Side-chain swaps in a minibinder designed against an SCP-2 family protein

The target was an SCP-2 sterol transfer family protein from Burkholderiaceae.

Target sequence: MCAICELKLEFNVDHPLALSVAVATRNAIDVGTLPESLLDGALSNAKMRVAAVDALQVLTARLEASKPVSELLALPDFYVLLIEIGTWGFFHATGNGFDSDITPEAPDVTSNDQADRDIVFVTSETTLRAVLDGRLSIDAAFDGDLVMLDAGADHTAQLRAVLNDALVTEATGASIWDDVPVQKIA

Starting binder sequence: HLSEEEKFKMAVRRALRLAERELSIKENGKPPEKEKDHSPMGFQFPMSIEEIKEFMKELKILLN

Co-folded model of the target and the binder:
């Protein structure tokens, strides 16, 4: 059974890691770690695209809030691919934060040499939203292949550290309650 | 503090601006001359001109 077909995923970037992430995502939904999407009926693709854009913009805001511009400028350019509808964001830092005026080309994902490929986080909107909402830690997402990063070792360590810093301050109990009711926090 | 409907409408408006920007780039080779609010990062929908136009129609419905 094609896991991408089961998730009704559409994307125009055939990233080598996309299938692995899709399979992990389907399993996480099946065991209750991630919610089943109920976006159906008319306009469901448009609603998913809106959700994907929003999740990427929230991520951008978190990164900019967690790090001074000088640290953002030290980051390599990277993409975040959301596998459900083939939506991706490109993160290029400038003196004013991430560049909103750039029109990126699709990432190079076909070269066999990692140094020749663009740096890409491969994930899903449902995973990214869970991490942003504090329902899943970023480390748990990586451990479960719900987020995979195609980058060299030094850049992987750098980018994971930045994500941990940006996302830890919003994790308020949700990820410690996998498959149990979320405890109310006063 | 924004309601869930207000958050959704803001997200739809941002997506519409991104779609308008991408359409202008694909049709005219450059972004719109009078850009309004738009995304704080580079963004790409993997869509043809015709798909972008259909998406924009759908977004306008969601705003009503």
């Amino acid at each position: 059974m094609c896991a991408i077909c089961e998730l009704k995923l559409e994307f125009n970037v055939d990233h080598p890691l996309a299938l692995s992430v899709a399979v992990a995502t389907r399993n996480a939904i099946d065991v209750g770690t991630l919610p089943e999407s109920l976006l159906d009926g008319a306009l469901s693709n448009a609603k998913m695209r809106v959700a994907a854009v929003d999740a990427l913009q929230v991520l951008t805001a978190r990164l900019e809030a967690s790090k001074p511009v000088s640290e953002l400028l030290a980051l390599p350019d990277f993409y975040v691919l959301l596998i459900e509808i083939g939506t991706w964001g490109f993160f290029h830092a400038t003196g004013n934060g991430f560049d909103s005026d750039i029109t990126p080309e699709a990432p190079d994902v076909t070269s066999n040499d990692q140094a020749d490929r663009d740096i890409v986080f491969v994930t899903s909107e449902t995973t990214l939203r869970a991490v942003l909402d504090g329902r899943l830690s970023i480390d748990a997402a990586f451990d479960g292949d719900l987020v995979m990063l195609d980058a060299g070792a030094d850049h992987t360590a750098q980018l994971r550290a930045v994500l941990n810093d940006a996302l830890v301050t919003e994790a308020t109990g949700a990820s410690i309650w996998d498959d149990v009711p979320v405890q109310k926090i006063a | 503090h924004l309601s869930e409907e207000e958050k959704f409408k803001m997200a739809v408006r941002r997506a519409l601006r991104l779609a308008e920007r991408e359409l202008s780039i694909k049709e005219n080779g450059k972004p719109p001359e009078k850009e309004k609010d738009h995304s704080p990062m580079g963004f790409q929908f993997p869509m043809s001109i015709e798909e972008i136009k259909e998406f924009m129609k759908e977004l306008k419905i969601l705003l009503n």

All structures and outcomes described here were computed rather than measured, and real binding may differ.

Round 1 combined R14K, R21W and F45A, under which interaction with the target was predicted to be strongly disfavoured. In the starting binder, R14 paired with target D54 and hydrogen-bonded to target Q57, R21 bonded to the backbone of target D101, and F45 lay against target R49 and V53. The variant could not be placed reliably, so the fate of these contacts was unknown.

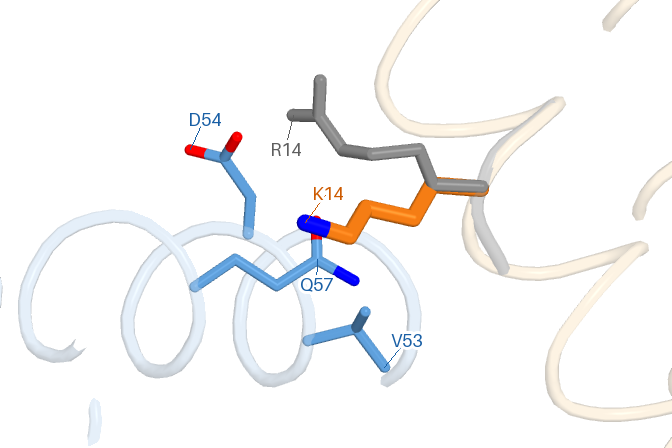
R14K overlaid on the earlier design's pose, with the old side chain grey, the new one orange and target V53, D54 and Q57 blue. Throughout, dashed lines are the polar contacts of just the one model drawn; the text follows the consensus of the predictions, so the two can differ.

Under R14V, H38F and L62Y in round 2, the modelled interface became much weaker. Valine could not keep the salt bridge to target D54, and tyrosine added bulk where L62 had met target L43 and K47. Either might have mattered, but no dependable arrangement of the complex emerged.

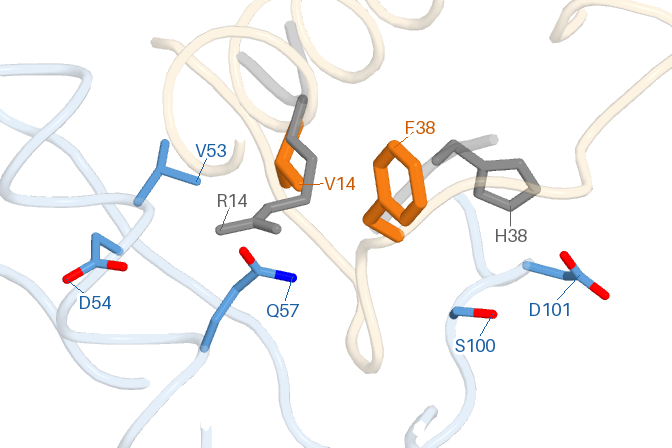
R14V and H38F near target V53, D54, Q57, S100 and D101.

In round 3, the predicted effect of V12L, S39H and L62E on binding was strongly negative. Binder V12 had rested on target V50, while S39 only grazed target Q57 and S100. Placement was again uncertain. Both swaps tried so far at binder L62 had added polarity, suggesting that leucine suited the site, and the starting design remained the incumbent.

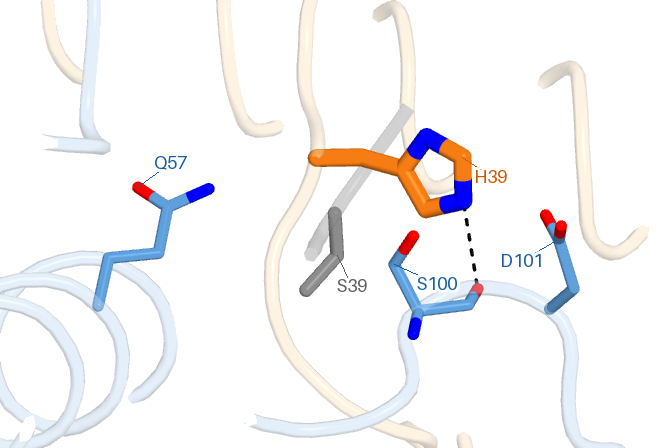
S39H near target Q57, S100 and D101.

In round 4, H38K and F43I rendered the binder stickier toward the target in the prediction. Where H38 had only brushed target S100, lysine lay along S100 and D101 and formed a salt bridge with the latter. The smaller I43 kept the hydrophobic contacts with target V53 and L56 but gave up T87 and W88, and binder R14 lost its hydrogen bond to target Q57. A positive charge plausibly suited this acidic target loop, although neither swap was tested alone. Both were carried forward.

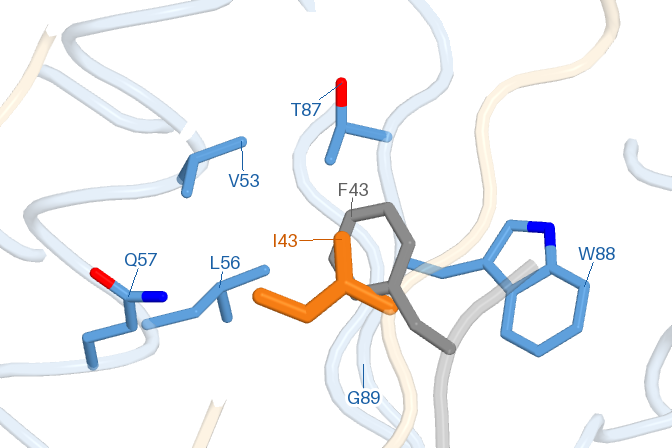
F43I among target V53, L56, Q57, T87, W88 and G89.

Under G42Y and I52L in round 5, the predicted interaction was essentially unaffected. Tyrosine kept the backbone hydrogen bond to target F90, lost the one to D99, and added contacts with W88, F90, T103 and P104. Binder position 52 had no steady target contact either way. Binder M41 and Q44 parted from target Q57 and P104, respectively, perhaps offsetting the gains. The incumbent stayed.

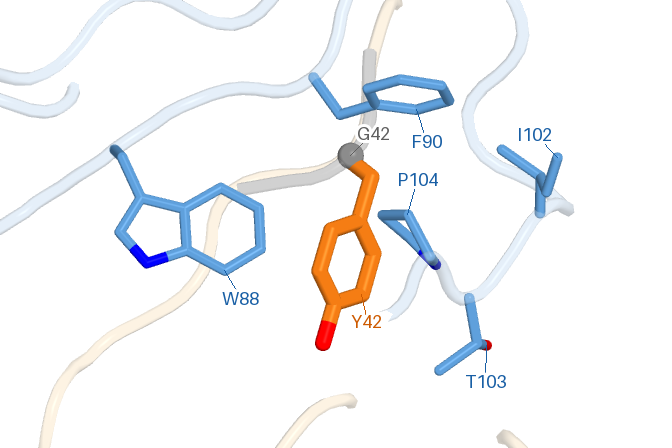
G42Y beside target W88, F90, I102, T103 and P104.

With F8Y and M47P in place in round 6, the binder was predicted to underperform the incumbent by a wide margin. Binder position 8 remained peripheral, but proline lost methionine's contact with target R49, and binder I43 left target L56. Proline may have distorted the loop following the binder's strand.

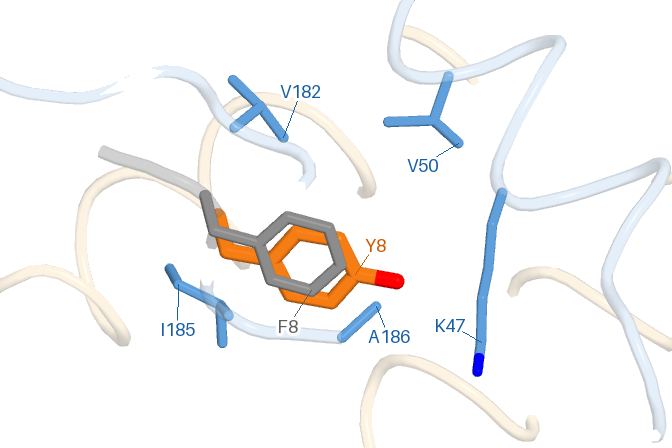
F8Y near target K47, V50, V182, I185 and A186.

Round 7 introduced S39N and E58Y, under which the computed interaction was heavily disfavoured. Binder N39 settled against target S100, but its neighbours suffered: K38 lost its salt bridge to target D101, and P40 left target T60. Binder Y58 reached target L43 but no longer A46. Either the disturbed loop or the reduced helix contact could have been responsible.

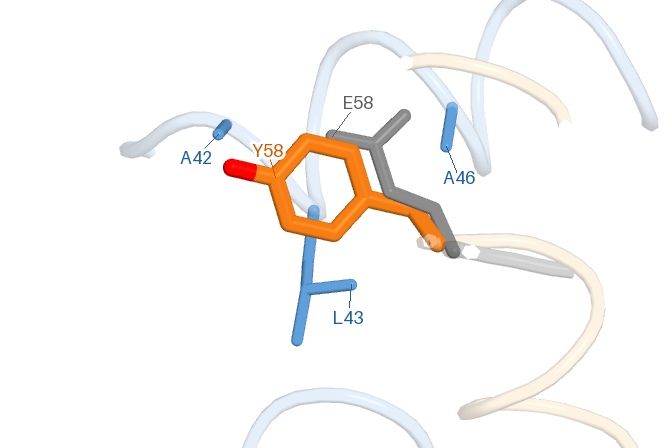
E58Y beside target A42, L43 and A46.

Under L2Y and V12I in round 8, the predicted interface became weaker. Tyrosine lost the contact that L2 had made with target V182, while isoleucine met target V50 as valine had. Binder R14 gained bonds to target D54 and Q57, which apparently did not compensate.

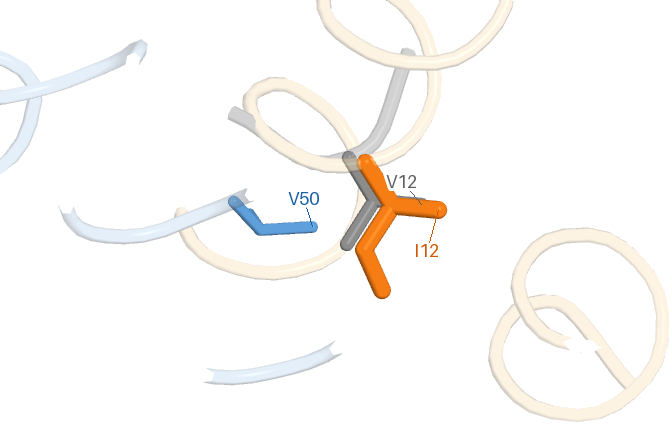
V12I beside target V50.

In round 9, the expected effect of M10R and F55Q on binding was sharply negative. Binder position 10 made no lasting target contact before or after. The F55 ring had covered target A46 and R49, whereas glutamine reached only R49, so lost hydrophobic packing was a plausible cause.

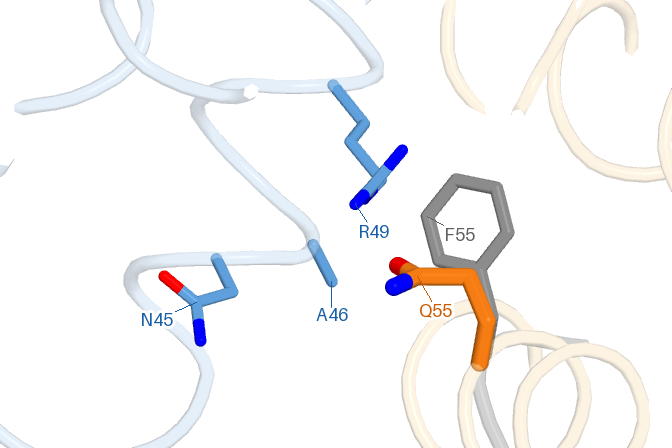
F55Q near target N45, A46 and R49.

In round 10, L2A and F8L made the binder far less sticky toward the target, as modelled. Binder L2 had touched target V182, and F8 had only skimmed target V50. Shrinking both might have loosened the start of the binder's first helix, but the complex was too uncertain to show this.

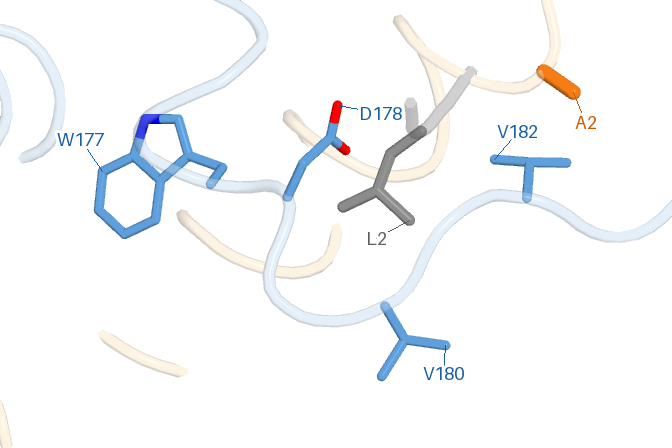
L2A overlaid on the earlier design's pose, near target W177, D178, V180 and V182.

With F55Y and E58M in round 11, the binder was expected to fall far short of the incumbent. Binder Y55 still met target A46 and R49, and M58 still met target L43 and A46. The contacts did not explain the result.

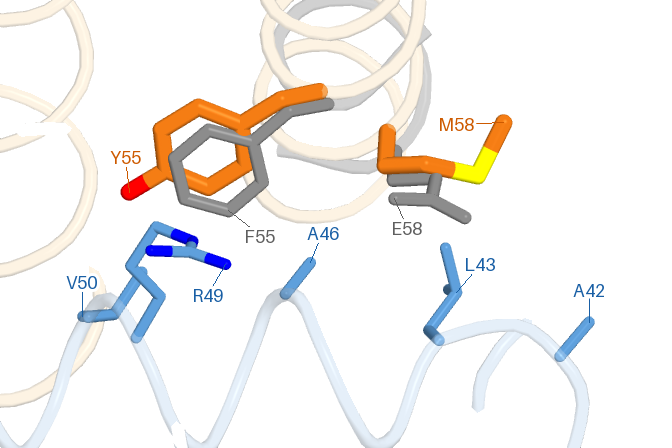
F55Y and E58M beside target A42, L43, A46, R49 and V50.

Round 12 brought M41V, G42Y and P46G, under which interaction with the target was predicted to be favoured. Methionine had reached target L56, Q57, T60 and F91, while the shorter valine sat on the target strand at G89, F90 and F91. Tyrosine again covered target W88, F90, T103 and P104, and glycine loosened the contact with target G86. Binder R21 switched its hydrogen bond from target D101 to S100, to which binder S39 also bonded. Since G42Y had brought no net gain in round 5, the ring may have needed a smaller neighbour or a more flexible loop. All three swaps entered the incumbent.

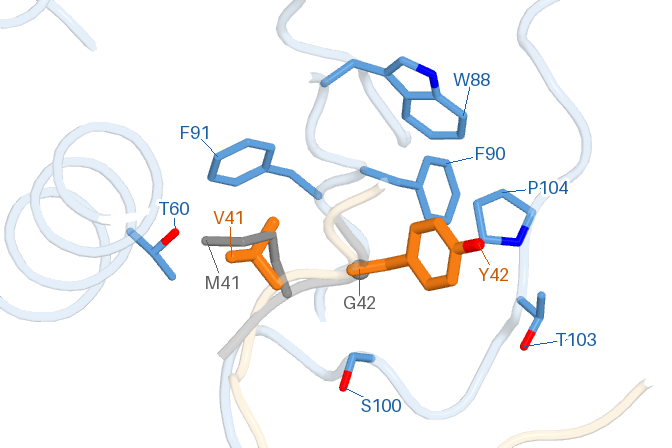
M41V and G42Y among target T60, W88, F90, F91, S100, T103 and P104.

Under A15N and F45M in round 13, the computed interface became weaker. Asparagine put a polar amide against hydrophobic target V50 and V53, where alanine had touched V50. Methionine kept phenylalanine's contacts with target R49 but lost V53, as did binder L18. Poorer nonpolar cover of these valines was a likely contributor.

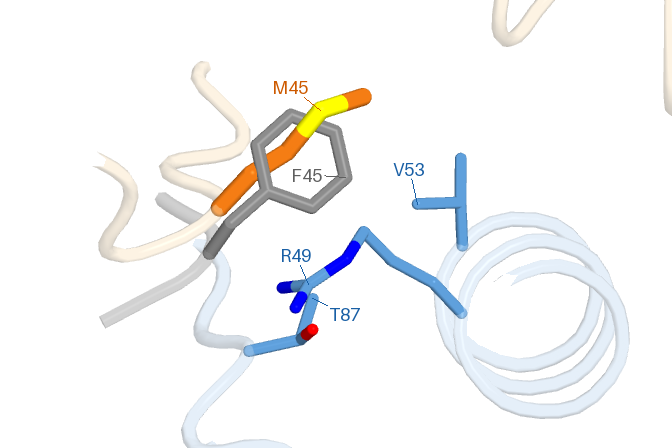
F45M near target R49, V53 and T87.

In round 14, the modelled effect of I25L, Y42L and E58G on binding was negative. Binder L42 retained tyrosine's partners, but L25 lost target T103, and G58 left target A46 and scarcely reached L43. Binder Q44 also lost a hydrogen bond to target W88, so the cost may have been spread across several sites.

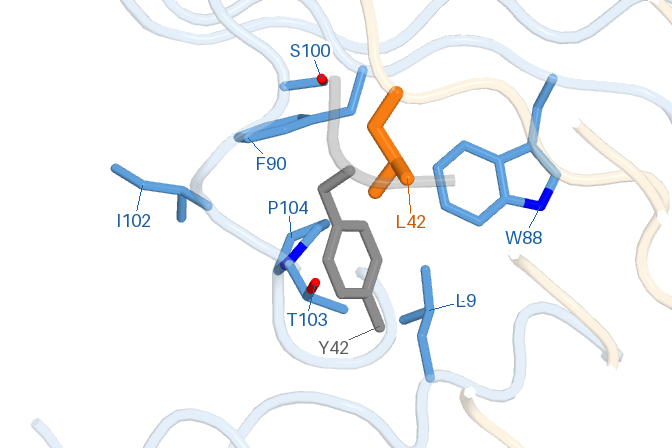
Y42L among target W88, F90, S100, T103 and P104.

In round 15, P40F, Q44N and F45R were predicted to leave the binder less sticky toward the target. Proline had nestled against target T60 and F98 and made backbone hydrogen bonds with D99 and S100, whereas phenylalanine merely touched S100. Binder N44 lost the strand pairing with target W88, and R45 made little contact with target R49, possibly because their like charges repelled.

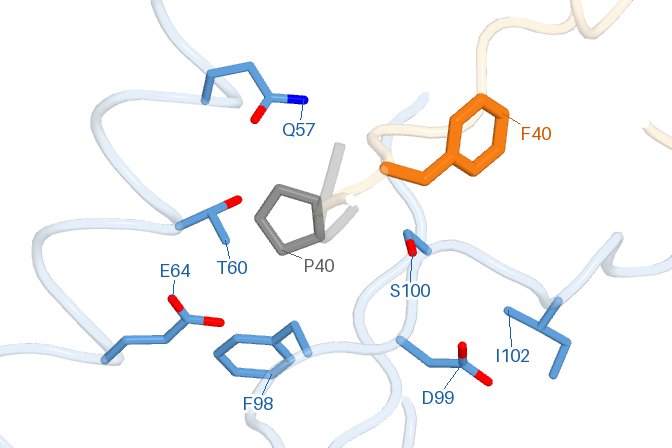
P40F near target Q57, T60, F98, D99 and S100.

With Q44N, F55R and L62H in round 16, the binder was predicted to underperform the incumbent severely. The swaps shortened the residue paired with target W88 and put charged or polar groups where hydrophobic ones had met target L43, A46, K47 and R49. Arginine seemed ill suited beside target R49, but no reliable placement was available to support this.

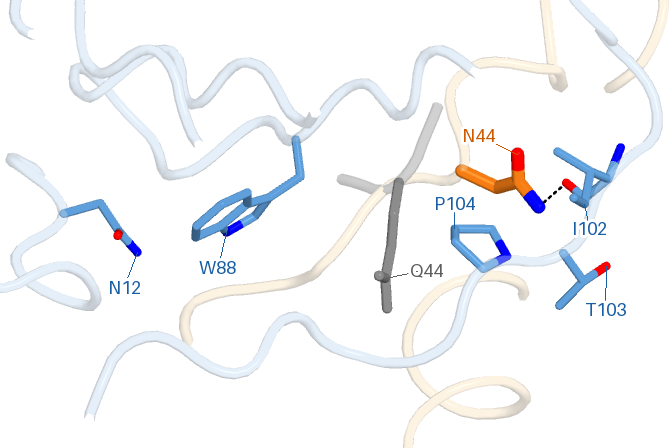
Q44N near target N12, W88, I102, T103 and P104.

Under A11K and I52L in round 17, the predicted interaction was favoured. Alanine had only grazed target V50, whereas lysine reached target D54 and formed a salt bridge. Binder position 52 again had no steady target contact, and Q44 lost a hydrogen bond to target W88 while keeping its backbone pairing. The new charge pair was the most visible explanation, though an effect of L52 within the binder could not be excluded. Both swaps were kept.

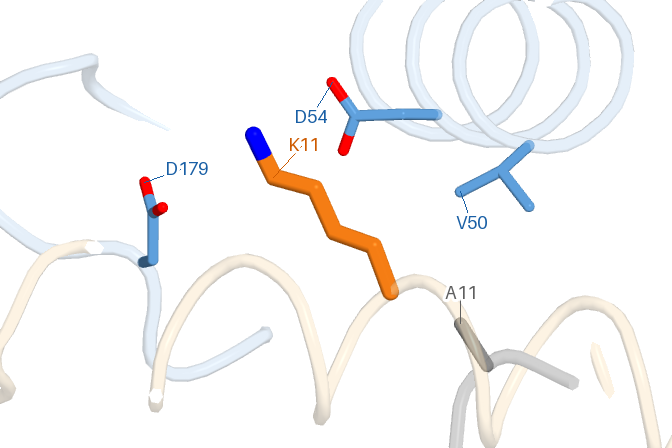
A11K near target V50, D54 and D179.

The best design thus carried A11K, H38K, M41V, G42Y, F43I, P46G and I52L. Its interface was modelled with confidence, and it was predicted to bind far better than the starting design.

Final binder sequence: HLSEEEKFKMKVRRALRLAERELSIKENGKPPEKEKDKSPVYIQFGMSIEELKEFMKELKILLN

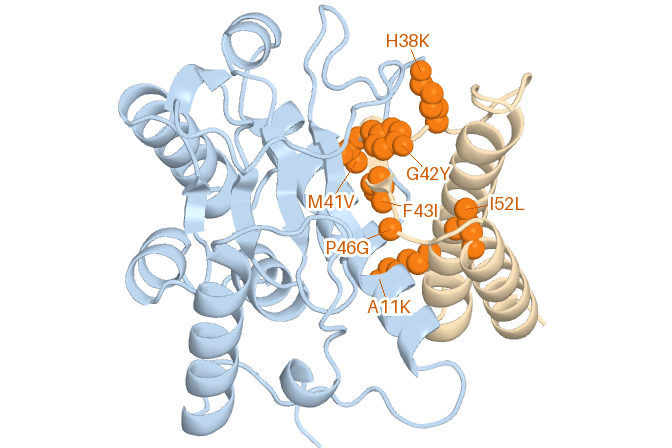
The whole final complex, with the target pale blue, the binder pale orange and the side chains that differ from the start as orange spheres.

Overall, the predictions favoured a binder whose residues 40 to 44 paired through the backbone with target W88, F90, D99 and S100, with proline at 40, compact branched side chains at 41 and 43, tyrosine at 42 and glutamine at 44. They favoured nonpolar cover of the target stretch from L43 to V53, supplied by binder V12, A15, L18, F45, F55 and L62. Around this core, they favoured lysines at binder position 11, facing target D54, and position 38, facing target D99 and D101. Because swaps always came in groups, each preference remained an inference. On that footing, the changes to avoid were more polar side chains at binder positions 15, 55 and 62, proline at 47, and replacement of binder L2, F8, V12, S39, F45 or E58.